# Minibinder mutations at the interface with a putative quinol monooxygenase

The target is a putative quinol monooxygenase from Anaerotignum, possibly a single domain of it.

Target sequence: MVVLIAKNTVKEGLQQEFLKLAKEMTVKTRQEKGCISYDLASDQSDAQVFYFIEKYQDEKAVEFHRATEYFRTLVPQIGALRVKPSEVSTCTVVE

Starting binder sequence: DNNDEGSDLSEEERKRLLTLLLQKISDFFYYMEKGADPSEIQEMLDRILEVARRLNDARSYRLYEMAKAALEYYEKGDPEWRGYYRV

Structure prediction before any mutation:
């Protein structure tokens, strides 16, 4: 099992546009056979910060996700709303 | 069939151009992932700007600026460019 934790720092004033796109990504990704869970969370201490918390069956499931049409159309639009690149941690489930 | 130049694109034309812009950005990052020469990537960035200029709106210019920033990291050999094409 692979876990991705992706910190997104969104430009001030663009949070609602970000959430619209991020929610679409969430709904579509949850439909993927290899997606175990996909959560969008807001940081309680920083209104500009959001996390994608993603769990996939294996690395091939992550590759499938990144090859989808909606990934390729949503990711650049989400990226253009951030102040800096997504900070992604790739994790193996220990327990 | 009317030609509407520059400042007043139809909604259908705007949708088509946005789809094209996102396609070019996807190809841009794909070529980076494959290790293409920075000059080749710069040519792709120039094509992205051409489409952004036709759309001429804040969203399209933000998309171009994001791709430009990613290329700056790529040219330096800094893997942080990958974070521009991930959530």
């Amino acid at each position: 099992m692979v876990v991705l934790i992706a910190k997104n720092t969104v430009k001030e004033g663009l949070q609602q546009e970000f959430l619209k796109l991020a929610k679409e990504m969430t709904v579509k990704t949850r439909q993927e056979k290899g997606c175990i869970s996909y959560d969008l969370a807001s940081d309680q201490s920083d209104a500009q910060v959001f996390y994608f918390i993603e769990k996939y069956q294996d690395e091939k499931a992550v590759e499938f996700h990144r090859a989808t049409e909606y990934f390729r159309t949503l990711v650049p639009q989400i990226g253009a709303l951030r102040v800096k690149p997504s900070e992604v941690s790739t994790c193996t489930v220990v327990e | 069939d009317n030609n509407d130049e520059g400042s007043d694109l139809s909604e259908e034309e705007r949708k088509r151009l946005l789809t094209l812009l996102l396609q070019k950005i996807s190809d841009f990052f794909y070529y980076m992932e494959k290790g293409a020469d920075p000059s080749e990537i710069q040519e792709m960035l120039d094509r992205i700007l051409e489409v952004a200029r036709r759309l001429n709106d804040a969203r399209s210019y933000r998309l171009y600026e994001m791709a430009k920033a990613a290329l700056e990291y790529y040219e330096k050999g800094d893997p942080e460019w990958r974070g521009y094409y991930r959530v």

All structures and binding effects described here are computed predictions, not measurements.

## Helix 4 and the C-terminal tail

Arg86→Leu, applied to the starting binder, yields a design predicted to bind more loosely. Leucine keeps this tail position against target Arg66 and Val88 and removes a like-charge pairing with Arg66. However, binder Val87 loses its backbone hydrogen bonds to target Asn8 and Ser86, which may outweigh that relief. The starting binder remains the parent.

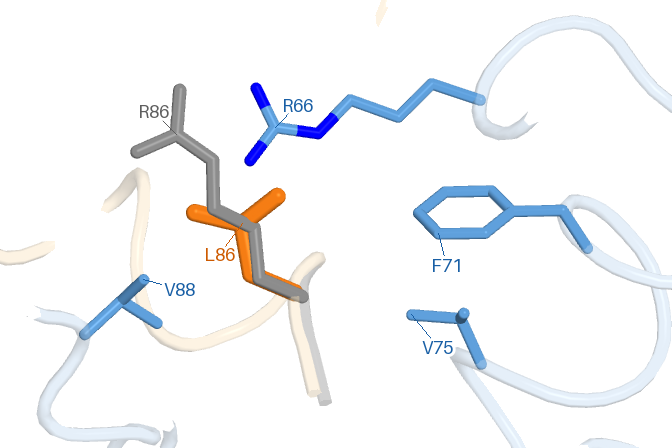
Arg86→Leu near target Arg66 and Val88, with the old side chain gray, the new one orange and target residues blue. Throughout, dashed lines are the polar contacts of just the one model drawn; a bond that most other predictions lack is treated as absent in the text.

When Gly83→Glu + Tyr84→Asp is introduced into helix 4, predicted binding is greatly weakened. Asp84 forms a salt bridge with target Arg82, but position 83 loses its backbone hydrogen bond to that residue. Binder Tyr85 also leaves target Phe71, Val75 and Pro76. The new charges seem a poor exchange for this packing, though neither mutation can be blamed individually.

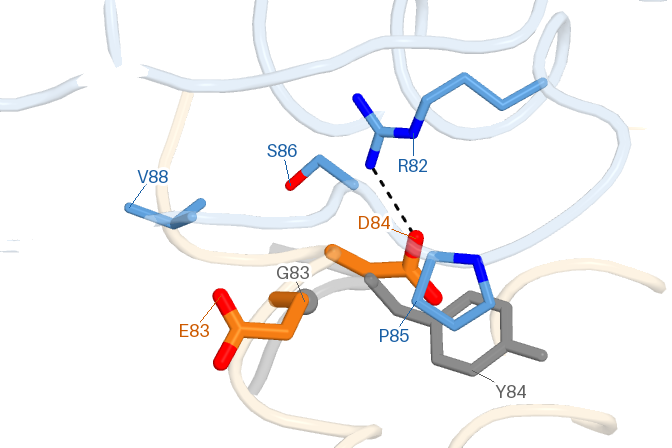
Gly83→Glu + Tyr84→Asp beside target Arg82, Pro85 and Ser86.

The predicted effect of Val87→Phe on binding is strongly unfavorable. The binder's terminal valine sits against target Phe52 and Ile78. Phenylalanine additionally reaches Met25 and Val75 but loses the backbone bonds to Asn8 and Ser86, while binder Tyr85 slips off Val75 and Pro76. The ring is probably too bulky for the tail to settle in this pocket.

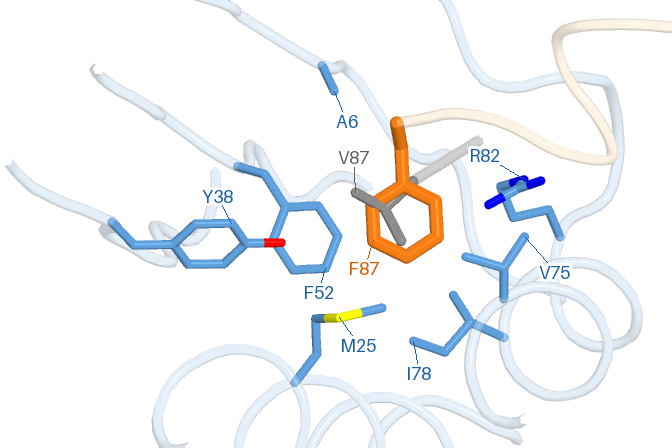
Val87→Phe among target Met25, Phe52, Val75 and Ile78.

## Helix 1 against the target's Pro76 region

Modelling Leu22→Trp suggests much poorer binding. The binder's leucine lies across target Thr73, Pro76 and Gln77, whereas tryptophan keeps only Thr73 and Gln77. A large, rigid ring may fit this helical surface less well than a compact aliphatic group.

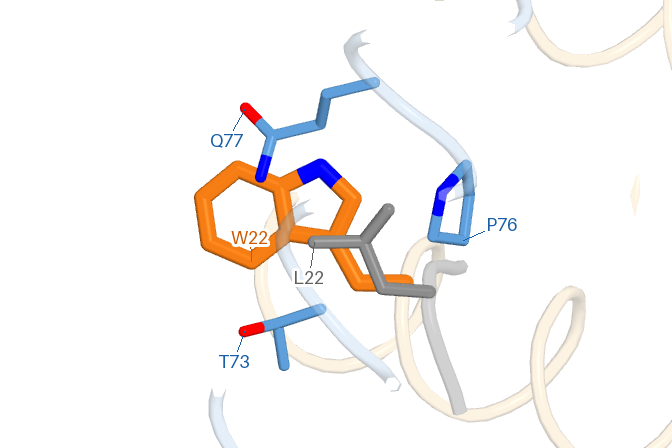
Leu22→Trp facing target Thr73, Pro76 and Gln77.

Ile25→Leu, applied to the parent, gives a looser binder in the prediction. Both isomers rest on target Pro76, so the contacts do not explain the loss. Isoleucine's branching close to the backbone may suit the site better.

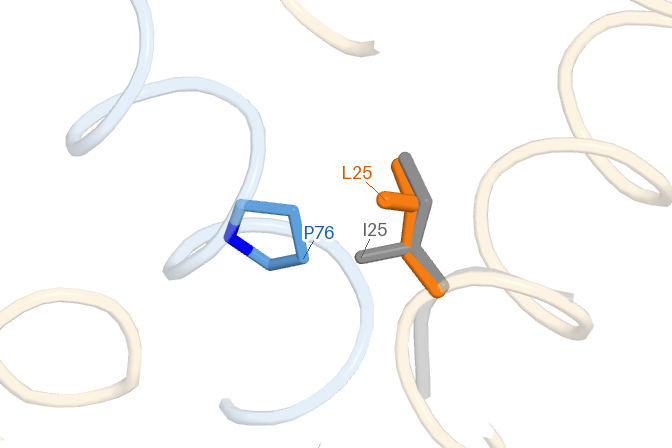
Ile25→Leu next to target Pro76.

## The tail and the helical face

With Gly83→Gln + Val87→Tyr in the parent, predicted binding is sharply weakened. Originally, binder Gly83 hydrogen-bonds through its backbone to target Arg82 and Ser86, and Val87 occupies the Phe52 pocket. The mutant cannot be placed reliably on the target, so its contacts are unknown. Crowding is plausible, since both residues grow.

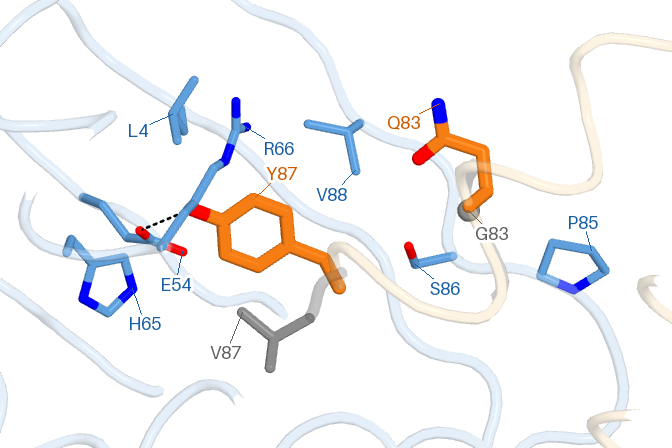
Gly83→Gln + Val87→Tyr with target Glu54, His65, Pro85 and Ser86.

The computed effect of Ile25→Met + Met66→Gly is strongly unfavorable. Binder Met25 still touches target Pro76, but glycine in helix 3 gives up Met66's packing on Pro76 and Ala80, and binder Leu22 also loses Pro76. Uncovering this nonpolar patch probably contributes, and glycine may destabilize the helix, but the two mutations are not separated.

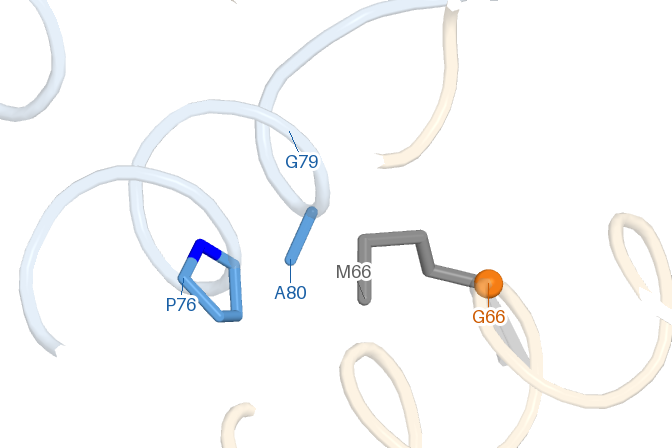
Met66→Gly opposite target Pro76, Gly79 and Ala80.

Modelling Tyr85→Phe suggests essentially unchanged binding. This tail ring still packs against target Phe71, Val75 and Pro76 and now also touches Arg72. The hydroxyl appears dispensable, and the parent keeps its tyrosine.

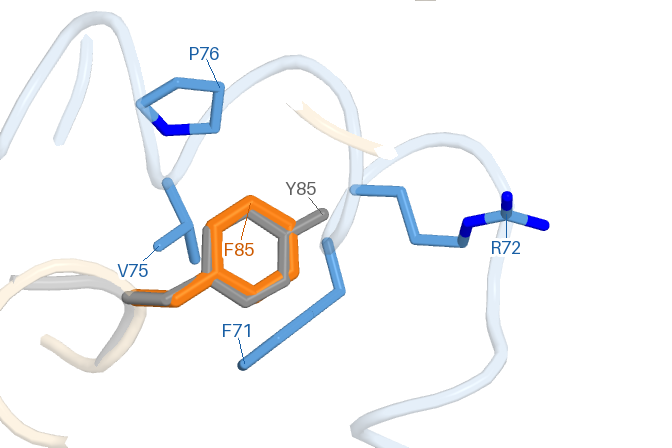
Tyr85→Phe against target Phe71, Arg72, Val75 and Pro76.

Leu63→Phe + Tyr85→Asp yields a design expected to bind far more loosely. In helix 3, Phe63 retains target Pro76 and Ala80 and adds Gln77. Binder Asp85 trades all of the tyrosine's packing for a salt bridge with target Arg72. Losing the ring from a hydrophobic surface is a likely cost, although Phe63 may share responsibility.

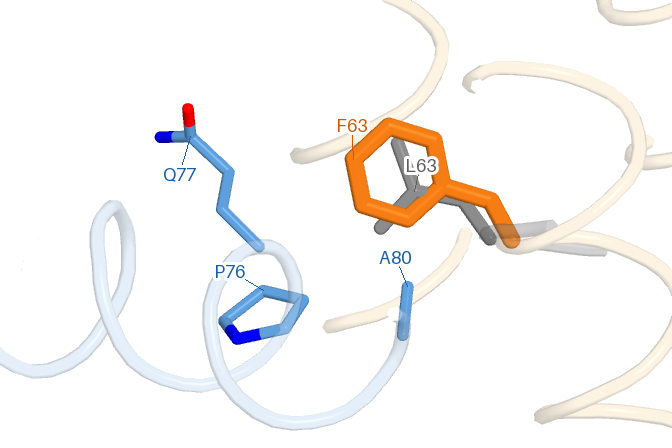
Leu63→Phe near target Pro76, Gln77 and Ala80.

When Arg62→Lys is introduced into helix 3, modelled binding is weakened. Arginine packs on target Leu14 and forms a salt bridge with Glu17, whereas lysine only grazes Leu14 and Ala80. The shorter side chain keeps the charge but seems to offer little in place of those contacts.

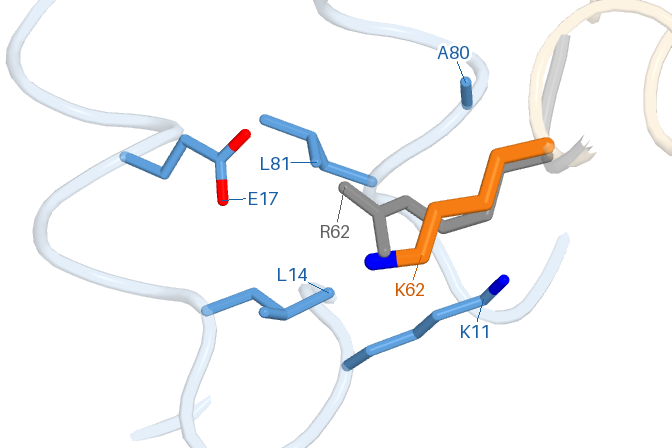
Arg62→Lys near target Leu14, Glu17 and Ala80.

## The terminal pocket and helices 1 and 3

The predicted effect of Leu18→Phe + Val87→Ala is favorable. In helix 1, Phe18 reaches target Gln77, where leucine made no lasting contact. Binder Ala87 keeps target Phe52 and Ile78, adds Val75, and exchanges backbone bonds to Asn8 and Ser86 for one to His65. Binder Gly83 and Tyr84 gain backbone bonds to target Ser86 and Arg82, respectively. A smaller terminus may seat the tail better while the ring extends the interface, but neither mutation is tested alone. This design becomes the parent.

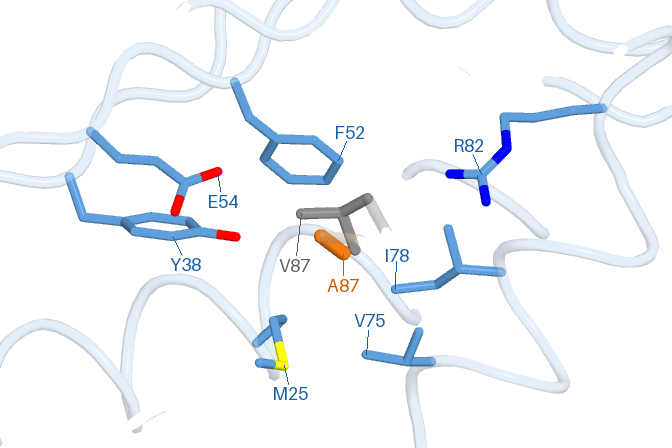
Val87→Ala among target Phe52, Val75 and Ile78.

Modelling Leu22→Arg in this parent suggests much poorer binding. Arginine touches target Thr73 and Gln77 just as leucine does, while binder Ser26 loses its packing on target Arg72. These small changes do not fully explain the drop. As with tryptophan, a larger side chain may fit badly, and the charge may be unwelcome near Arg72.

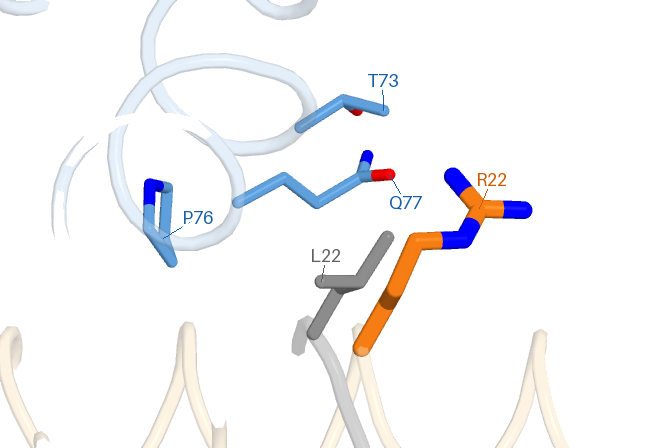
Leu22→Arg facing target Thr73, Pro76 and Gln77.

Leu63→Ile + Ala87→Lys, applied to the parent, yields a far looser predicted binder. Binder Ile63 keeps target Ala80 but swaps Pro76 for Gln77. Binder Lys87 gains a salt bridge with target Glu54 and packing on Met25 and Tyr38, yet loses Val75 and Ile78. Burying a long, charged side chain may cost more than these contacts return, though Ile63 could also contribute.

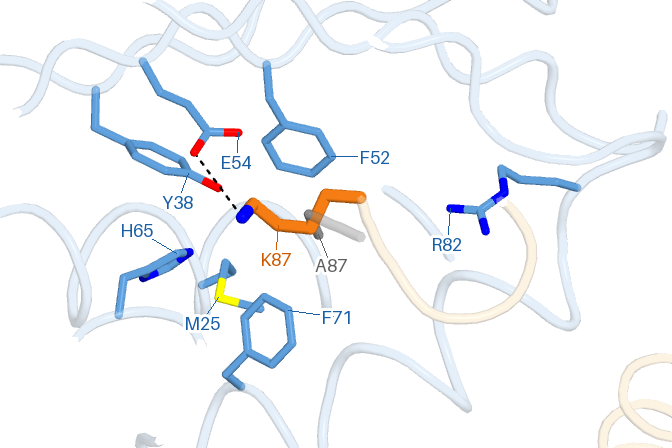
Ala87→Lys among target Met25, Tyr38, Phe52, Glu54 and His65.

When Ile25→Phe is introduced, computed binding is weakened. The ring still meets target Pro76, but binder Leu22 shifts from Gln77 to Pro76, and binder Arg62 loses Leu14 and Glu17. Taken with the leucine result, this suggests that the site depends on side-chain shape as well as hydrophobicity.

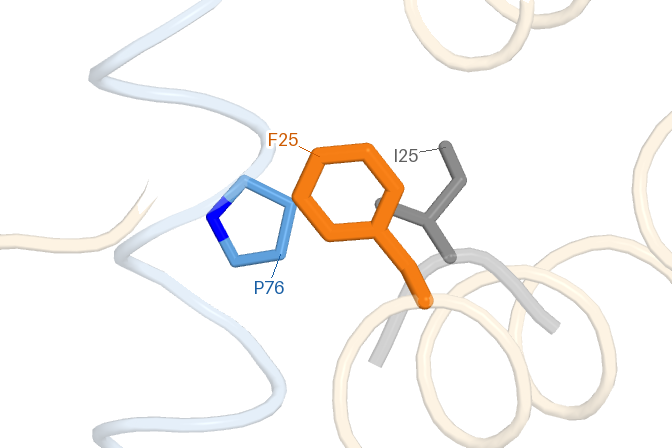
Ile25→Phe next to target Pro76.

The modelled effect of Met66→Val is unfavorable. In this parent, the binder's methionine spans target Pro76, Gly79 and Ala80, whereas valine reaches only Ala80. Binder Arg62 also loses target Leu14. As in the glycine-containing design, a short residue seems unable to cover the patch.

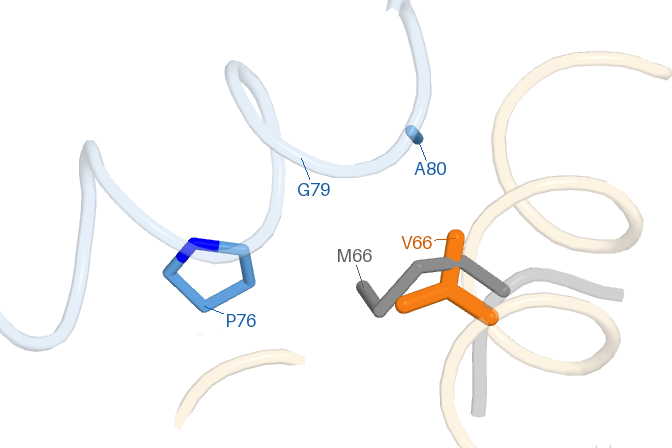
Met66→Val opposite target Pro76, Gly79 and Ala80.

## Around target Pro85 and Leu14

Modelling Glu80→Leu suggests unchanged binding. Either side chain at this helix 4 position only brushes target Pro85, so its chemistry probably matters little. The parent retains glutamate.

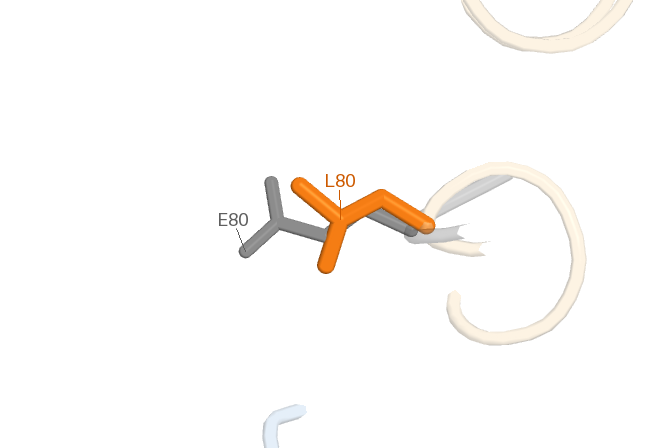
Glu80→Leu, with no target residue near enough to be drawn.

Tyr84→Phe, applied to the parent, yields a binder predicted to be tighter. Both rings pack on target Pro85, and both residues make a backbone hydrogen bond to Arg82, so the contacts leave the gain unexplained. Removing the hydroxyl may reduce the cost of shielding this position from water. The mutation is carried forward.

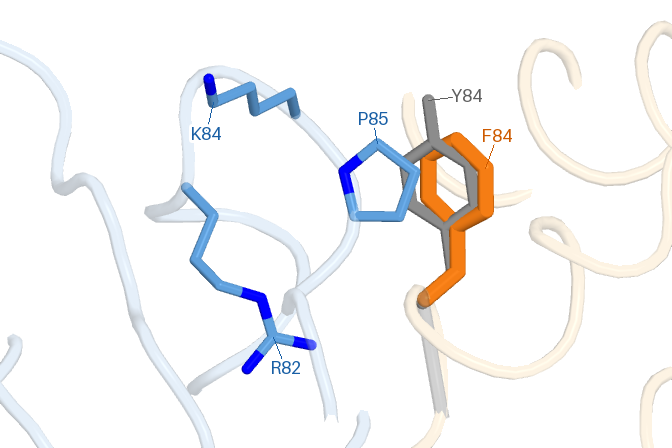
Tyr84→Phe beside target Arg82, Lys84 and Pro85.

When Arg62→Met + Tyr73→Arg is introduced into helix 3, predicted binding is left essentially unchanged. Binder Met62 exchanges target Leu14 and the Glu17 salt bridge for packing on Lys11 and Ala80, while binder Arg73 keeps only a marginal contact with Pro85. The new packing may compensate in a way that lysine at 62 does not, although the paired mutations could mask each other. Neither is retained.

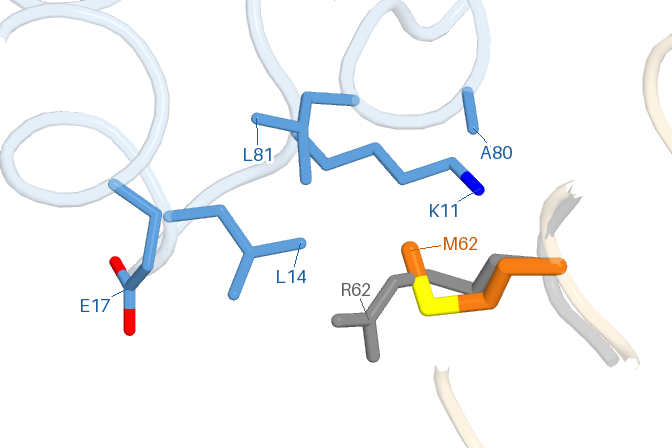
Arg62→Met near target Lys11, Leu14, Glu17 and Ala80.

## The resulting complex

The best design overall carries Leu18→Phe + Tyr84→Phe + Val87→Ala. It is predicted to bind far better than the starting binder, with a confidently modelled interface.

Final binder sequence: DNNDEGSDLSEEERKRLFTLLLQKISDFFYYMEKGADPSEIQEMLDRILEVARRLNDARSYRLYEMAKAALEYYEKGDPEWRGFYRA

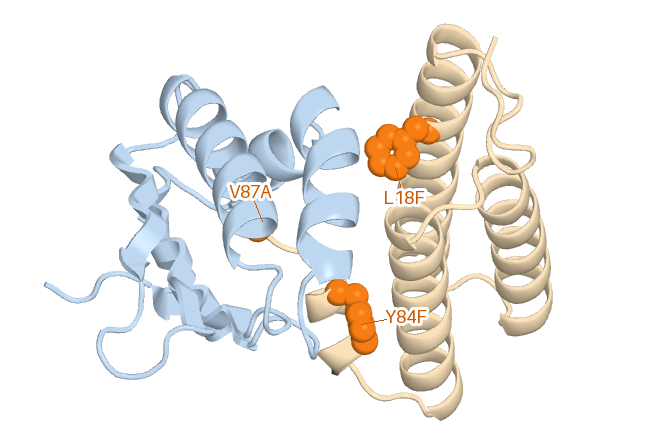
The whole final complex, with the target pale blue, the binder pale orange and side chains that differ from the start as orange spheres.

## What the target wants from a binder

The predictions favor closely fitted nonpolar side chains over the target helix spanning Thr73 to Ala80. Binder Leu22 and Ile25 outperform the replacements tried, and the long Met66 covers Pro76 together with Leu63, a position changed only in paired mutations. Phe18 extends this face to Gln77, although its benefit cannot be separated from that of Ala87. At the edges, binder Ser26 and Asp27 make polar contacts with target Arg72, and Arg62 pairs with Glu17, though that salt bridge appears replaceable.

Toward the binder's C terminus, the predictions favor glycine at 83, whose backbone bonds to target Arg82 and Ser86, and phenylalanine at 84 against Pro85. Position 85 accepts either tyrosine or phenylalanine on target Phe71, Val75 and Pro76, and arginine is preferred to leucine at 86 despite the nearby target Arg66. Position 87 appears to need a small nonpolar residue beside target Phe52, whereas position 80 tolerates glutamate or leucine.

The changes to avoid, on these predictions, are bulk at binder positions 22, 25 and 87, shortening at 66 and lysine at 62. Every design that places a new charge at 22, 83, 84, 85 or 87 is predicted to bind much more weakly, even where a salt bridge forms, although most of these involve paired mutations.